The target was a winged helix-turn-helix transcriptional regulator from Cetobacterium.

Target sequence: MKIREKYTCPLELAYDILKGKWKMVILYQIHWRGKASLSELENDIVGINQKMLLQHLKELMKFGFVEKYNYEGYPLRVEYFLTENRGKKVVKVLEMMQDIGKEILDEIEK

Starting nanobody, numbered sequentially along the chain: QVQLQESGGGLVQPGGSLRLSCAASGTLNTDFPMGWYRQAPGKERELVASIGRKDSTRYAESVEGRFTISRDNVKNTLYLQMNSLKPEDTAMYYCRDGFSNSWGQGTQVTVSS

Backbone model:
């Protein structure tokens, strides 16, 4: 993702990083697992493929939401987890968005 | 709206076992995570165990090997089997349904001699 030369508000940068079909769901699924392998996340999220998942994880790591852990030994194992500060902070944002979405969905389904 | 009610907490000696239950008022979405959280005095709530799509499970490092999460989709009930309990496990335990973002009111687990 390319950072813009000018922003009206820092909110726009956060939106640019988090926008799209998958990034927020990836973050939330990592939260629910605590730490997650690539295959676990692929199985958790309907419709995503590994290439797209890796691309999004790279961006989320670049911007400090996600880290990966390389387990020593055999066989090679990598897991992803949310960072203590920025990753933990974004979960609170996602929970509020989920509440808003659920309220609207409940109204539509009536 | 799904309502959740926890039960099964209590006072137990170190090394003991408890089984927590979380009964849901309606059908649960099994394609989205549910889990158990706990909150010790003066600490934030932490995710202890989760169960998600296709019954995949995850545990906090501090409880792995000792706790087992499971669910009964006929009874719409989530369980937490807690074995080899330690004083550090003392906390209020909360059930959470991720799909509805609903929380139970909690059940107290106290591990003391």
């Amino acid at each position: 993702m390319k950072i813009r030369e000018k922003y009206t508000c820092p909110l726009e940068l956060a939106y640019d990083i988090l926008k799209g079909k998958w990034k927020m769901v990836i973050l939330y699924q990592i939260h629910w697992r605590g730490k997650a392998s690539l295959s676990e996340l692929e199985n958790d999220i309907v419709g995503i493929n590994q290439k797209m998942l890796l691309q999004h994880l790279k961006e989320l790591m670049k911007f400090g939401f996600v880290e990966k852990y390389n387990y020593e030994g055999y066989p090679l194992r990598v897991e992803y987890f949310l960072t203590e500060n920025r990753g933990k902070k974004v979960v609170k944002v996602l929970e509020m968005m989920q509440d808003i979405g659920k309220e609207i969905l409940d109204e539509i389904e009536k | 709206q799904v309502q959740l009610q926890e039960s099964g907490g209590g006072l137990v000696q170190p090394g003991g076992s408890l089984r927590l239950s979380c009964a849901a008022s309606g059908t649960l979405n099994t394609d989205f995570p549910m889990g158990w959280y706990r909150q010790a005095p003066g600490k934030e709530r932490e995710l202890v165990a989760s169960i998600g799509r296709k019954d995949s499970t995850r545990y906090a490092e501090s409880v792995e090997g000792r706790f087992t999460i499971s669910r009964d989709n006929v009874k719409n009930t989530l369980y937490l089997q807690m074995n080899s309990l330690k004083p550090e496990d003392t906390a209020m335990y909360y059930c959470r349904d991720g799909f509805s973002n609903s929380w139970g009111q909690g059940t107290q687990v106290t591990v003391s001699s």

All structures and binding effects described here came from computation, and none was measured.

Step 1 combined the binder edits Phe32→Ile in CDR1 and Asn101→Gln in CDR3, and predicted affinity decreased sharply. Phe32 had rested against target Tyr28, and Asn101 had hydrogen-bonded to target Asp99. The variant could not be placed reliably on the target, so neither edit could be singled out. Both were dropped.

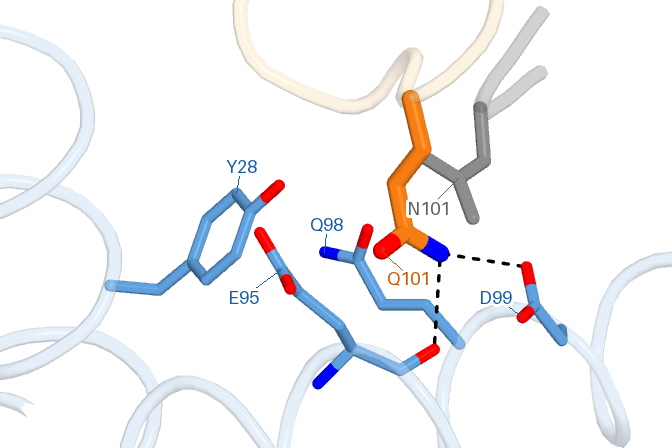
Asn101→Gln near target Tyr28, Glu95, Gln98 and Asp99, with the old side chain gray, the new one orange and target residues blue. Throughout, dashed lines are the polar contacts of just the one model drawn; the text counts only contacts that most of the models share.

Step 2, Arg96→Ser with Phe99→Leu in CDR3, left predicted affinity about unchanged. Arg96 had made a salt bridge to target Glu95, hydrogen-bonded to Tyr28 and lain against Trp32, whereas serine only hydrogen-bonded to that tryptophan. Leu99 met target Gln29, while Phe99 had grazed Gln98. The new contacts may have offset the losses, and the parent sequence was retained.

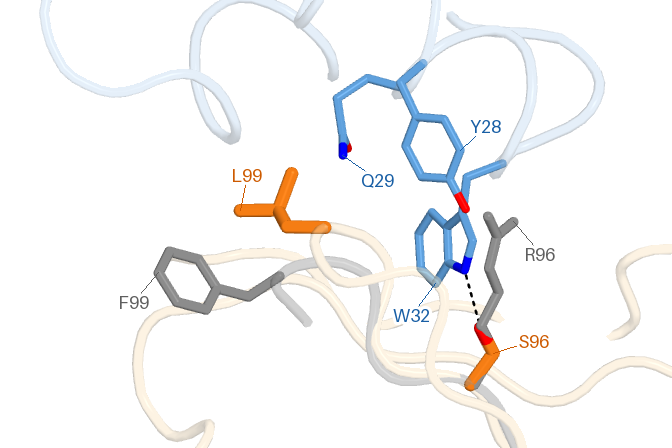
Arg96→Ser and Phe99→Leu with target Tyr28, Gln29 and Trp32, the old binder overlaid on the new pose.

In step 3, Pro33→Ile in CDR1 plus Phe99→Leu performed much like the parent sequence in silico. Proline had contacted target Gln29 and Trp32, and isoleucine covered Trp32 and Arg33 instead. Leu99 only brushed target Gln98 and Lys102. This looked like an even exchange of contacts, and neither edit was kept.

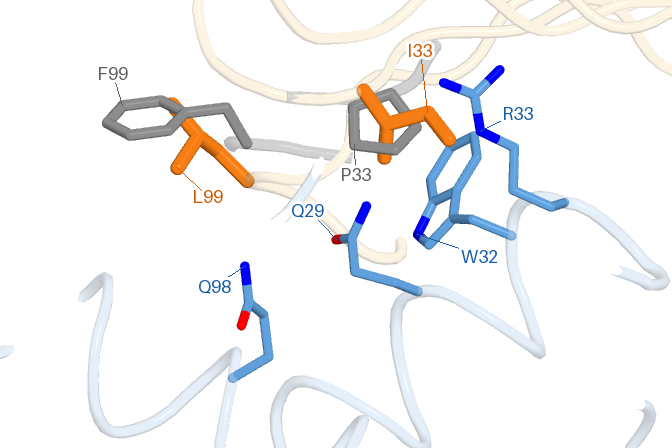
Pro33→Ile and Phe99→Leu beside target Gln29, Trp32, Arg33 and Gln98.

Step 4 made Gly52→Ala in CDR2, which was predicted to improve binding. Glycine had no consistent contact with the target, and the added methyl group came just within reach of target Arg33 and Asp44. Such light contact hardly explained the gain, though alanine may also have steadied the loop by restricting its backbone. Ala52 joined the parent sequence.

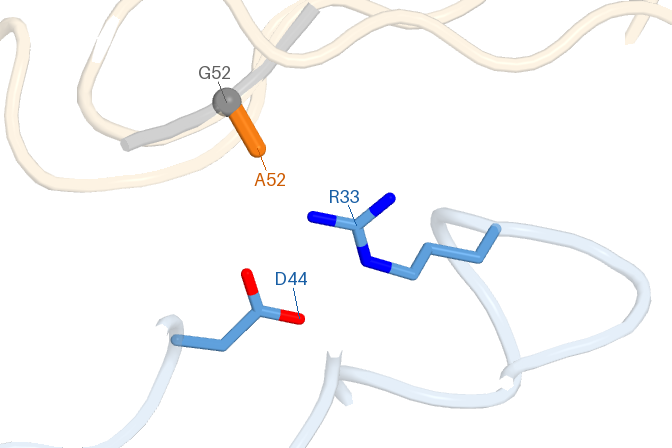
Gly52→Ala next to target Arg33 and Asp44.

With Ser50→Arg in CDR2, step 5 was far less likely to bind, by the model. The small serine had sat against target Trp32 and hydrogen-bonded to its backbone. No dependable pose emerged with arginine, perhaps because a long, positive side chain was hard to fit so near target Arg33. Ser50 stayed.

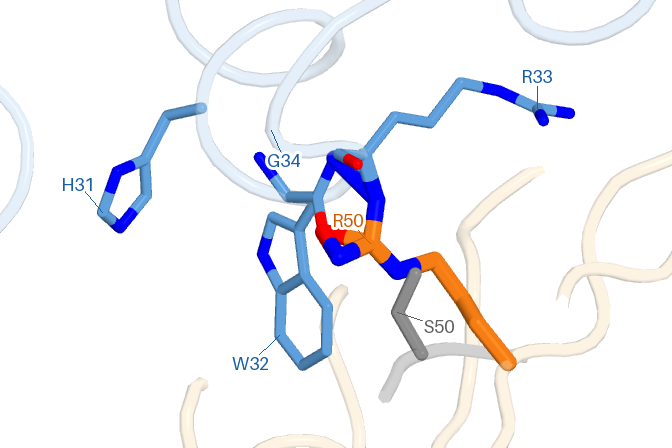
Ser50→Arg among target His31, Trp32, Arg33 and Gly34.

Step 6, Arg96→Phe, underperformed in silico and was discarded. Phenylalanine still lay against target Trp32 but gave up the salt bridge to Glu95 and the hydrogen bond to Tyr28. Binder Ser50 also lost its bond to the target backbone. Since serine had been tolerated at position 96 in step 2, albeit with a second edit, the site may have needed polarity more than charge.

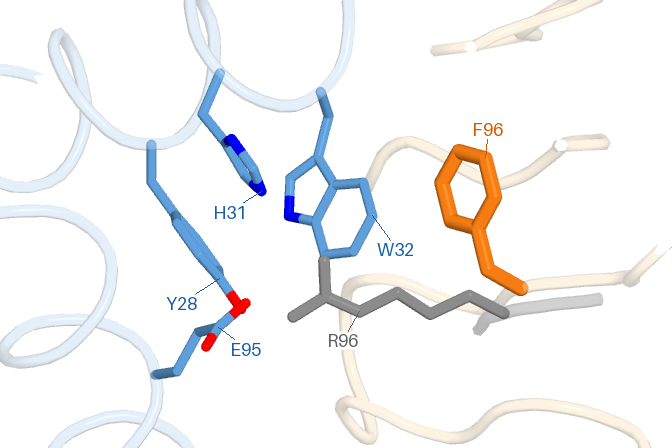
Arg96→Phe with target Tyr28, His31, Trp32 and Glu95.

Step 7 paired Pro33→Ile with Gly35→Asn in CDR1, and predicted affinity increased. Gly35 had scarcely reached target Trp32, but asparagine both packed against it and hydrogen-bonded to its backbone. Ile33 again covered target Trp32 and Arg33, while binder framework residues Tyr37 and Leu47 came off the tryptophan. The neutral result with Ile33 in step 3 hinted that Asn35 mattered, although it was not added alone. Both edits were carried forward.

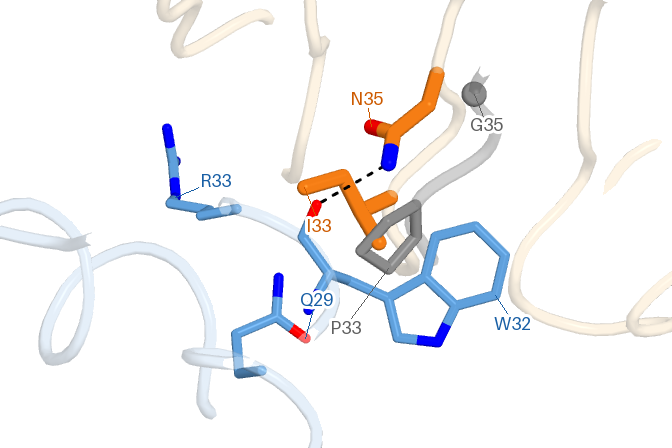
Pro33→Ile and Gly35→Asn against target Gln29, Trp32 and Arg33.

Ser56→Gly in CDR2, the edit in step 8, was predicted to impair binding. Serine had hydrogen-bonded to target Arg33, which glycine, lacking the hydroxyl, merely skimmed. The backbone of binder Arg53 also lost its bond to target Asn43, suggesting that a more flexible loop held this patch less well. The parent sequence kept Ser56.

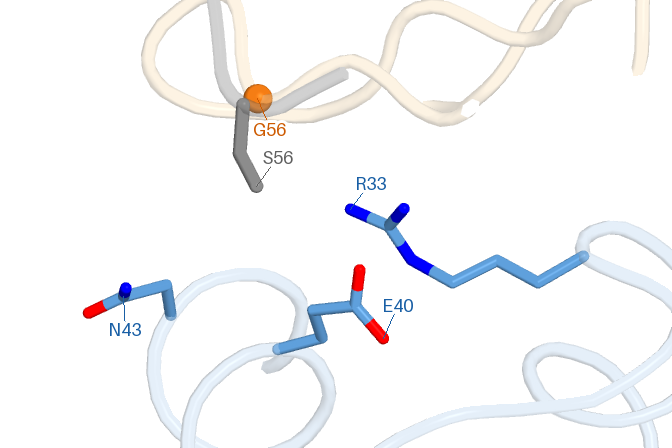
Ser56→Gly near target Arg33, Glu40 and Asn43.

Step 9 brought Phe32→Trp together with the reversion Asn35→Gly, and it underperformed badly in silico. Binder Phe32 had been just touching target Gln29, and its replacement found no stable partner. Gly35 gave up the backbone hydrogen bond and most of the contact with target Trp32, and binder Ile33 slipped off target Arg33. Losing the asparagine was a plausible cause, though the edits came as a pair. Neither was adopted.

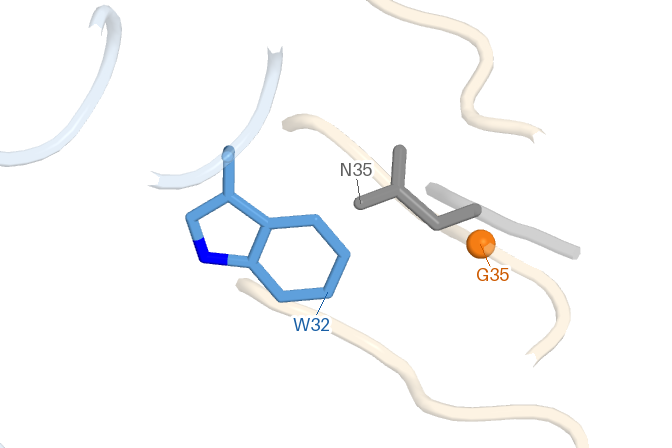
Asn35→Gly beside target Trp32.

In step 10, Phe32→Trp with Phe99→Trp outperformed the parent sequence in silico. This time the binder's Trp32 settled against target Gln29. Trp99 preserved the backbone hydrogen bond to target Gln98 and the contact with Leu105, and added packing against Lys102. The larger rings probably covered more of the target's helices, including the hydrocarbon stretch of that lysine. Binder Ser50 and the Ser56 backbone also gained hydrogen bonds to target Arg33. The credit could not be divided, and both tryptophans entered the parent sequence.

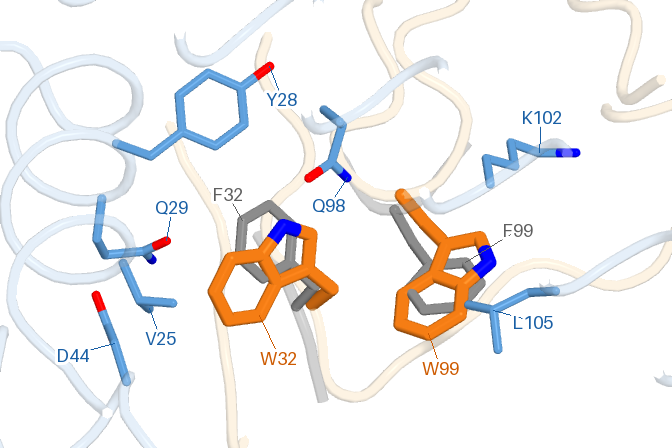
Phe99→Trp and Phe32→Trp with target Val25, Tyr28, Gln29, Asp44, Gln98, Lys102 and Leu105.

Step 11 tried Ser56→Tyr and, in CDR3, Ser100→Asp, and predicted affinity fell steeply. Asp100 turned a simple contact with target Lys102 into a salt bridge. Tyr56, however, lay against target Asn43 and abandoned serine's hydrogen bonds to Arg33. Binder Ser50 lost its bond to that arginine too, and binder Arg96 its salt bridge to target Glu95. The new charge pair apparently could not make up for this disruption, and both edits were dropped.

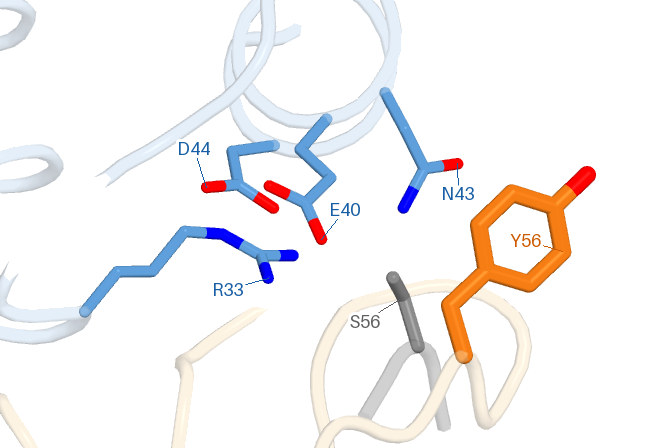
Ser56→Tyr near target Arg33, Glu40, Asn43 and Asp44.

After Asp97→Glu in CDR3, step 12 was much less likely to bind, by the model. Asp97 had made only glancing contact with target Trp32, yet lengthening it by a methylene left no trustworthy pose. The contacts did not explain this, although the aspartate may have helped shape the loop. Asp97 was retained.

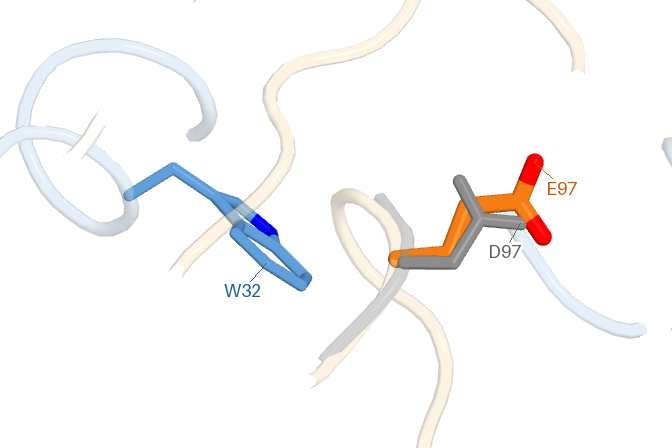
Asp97→Glu near target Trp32, the variant overlaid on the earlier design's pose.

Step 13 combined Ile33→Pro with Ser56→Gly, and predicted affinity decreased. Proline still contacted target Gln29 and Trp32 but did not reach Arg33. Gly56 lost serine's hydrogen bonds to that same arginine, as did binder Ser50. Glycine alone had been unfavorable in step 8, so the cost of proline was uncertain. The parent sequence stood.

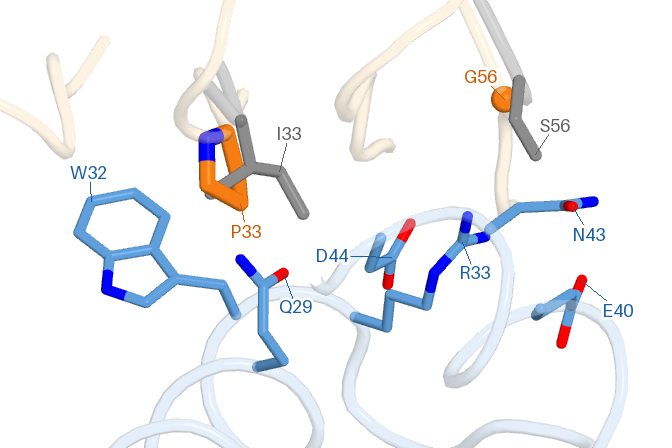
Ile33→Pro and Ser56→Gly with target Gln29, Trp32, Arg33, Glu40, Asn43 and Asp44.

Arg58→Trp in CDR2 and Asn101→Gly, made together in step 14, were predicted to impair binding severely. Arg58 had formed salt bridges with target Glu40 and Glu79, hydrogen-bonded to the Lys35 backbone and lain along Arg33 and Lys35. Asn101 had only brushed target Tyr28, Trp32, Glu95 and Asp99. The variant had no reliable pose. A neutral ring could not replace those salt bridges, but the glycine may also have contributed, and both edits were rejected.

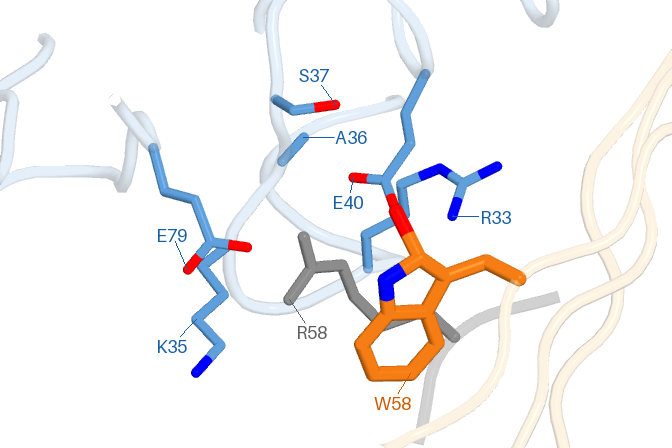
Arg58→Trp among target Arg33, Lys35, Ala36, Ser37, Glu40 and Glu79.

Step 15, Ile33→Val with Asn101→Val, fell far behind the parent sequence in silico, and the model could not settle on a complex. Valine had less reach than Ile33, which had spanned target Gln29, Trp32 and Arg33, though proline had still allowed a pose. Every variant replacing Asn101 had lost its pose, hinting at a role beyond its light contacts, but it was never changed alone. Neither valine was kept.

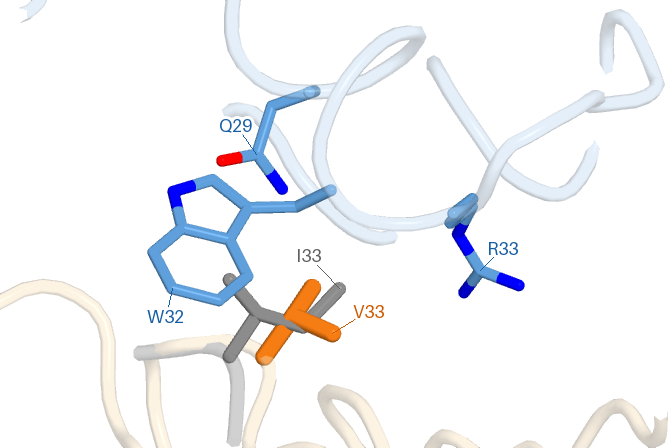
Ile33→Val beside target Gln29, Trp32 and Arg33.

In step 16, Ser56→Thr and Arg58→Thr produced a large decrease in predicted affinity. Both threonines hydrogen-bonded to target Arg33, and Thr56 also to Asn43. However, the backbone bond from binder position 56 disappeared, along with Arg58's salt bridges to target Glu40 and Glu79 and its hold on Lys35. Short, neutral side chains probably could not substitute for that network, and the parent sequence was unchanged.

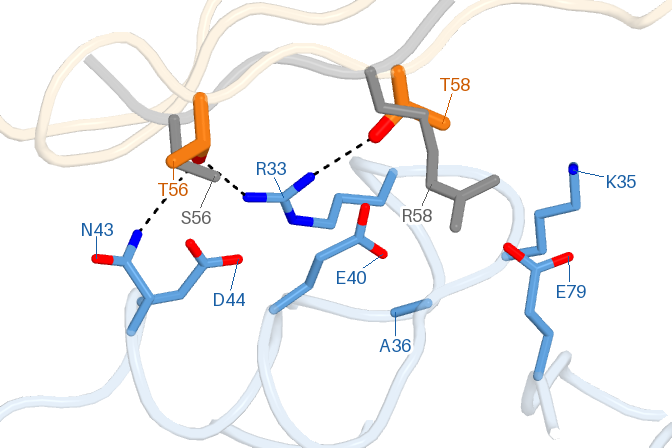
Arg58→Thr and Ser56→Thr with target Arg33, Lys35, Ala36, Glu40, Asn43, Asp44 and Glu79.

The best design overall came from step 10 and carried Phe32→Trp, Pro33→Ile, Gly35→Asn, Gly52→Ala and Phe99→Trp. It was predicted to bind far better than the starting nanobody, with a confidently modelled interface.

Final sequence: QVQLQESGGGLVQPGGSLRLSCAASGTLNTDWIMNWYRQAPGKERELVASIARKDSTRYAESVEGRFTISRDNVKNTLYLQMNSLKPEDTAMYYCRDGWSNSWGQGTQVTVSS

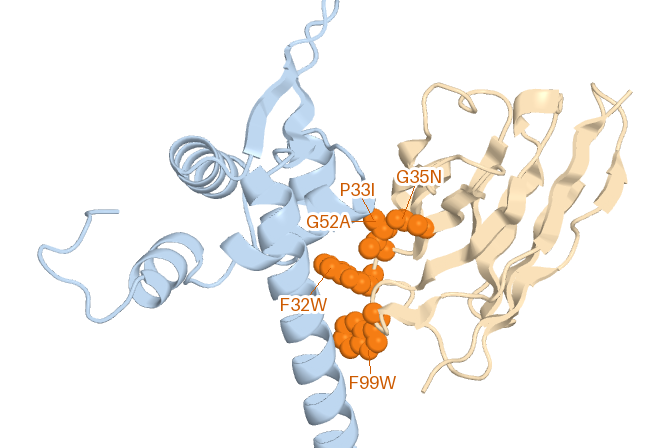
The whole final complex, with the target pale blue, the binder pale orange and side chains that differ from the start shown as orange spheres.

Overall, the predictions favored a binder that enclosed target Trp32 and Arg33, using hydrophobic Ile33 for packing, Asn35 for a hydrogen bond to the target backbone, and small hydroxyl side chains, Ser50 and Ser56, for bonds to the arginine. Alanine was preferred to glycine at binder position 52, next to Arg53, which held target Asn43, Asp44 and Val46. Long, positive side chains suited the acidic sites, with binder Arg58 at target Glu40 and Glu79 and, less strictly, Arg96 at Glu95. Large aromatics were favored as a pair, with binder Trp32 on target Gln29 and Trp99 on Lys102 and Leu105, while the CDR3 backbone bonded to target Gln98.

The edits to avoid, by the model, were arginine at binder position 50, glycine at 56, phenylalanine at 96 and glutamate at 97. Variants that removed Asn35, Arg58 or Asn101, or enlarged Ser56, were also strongly disfavored, though each carried a second edit.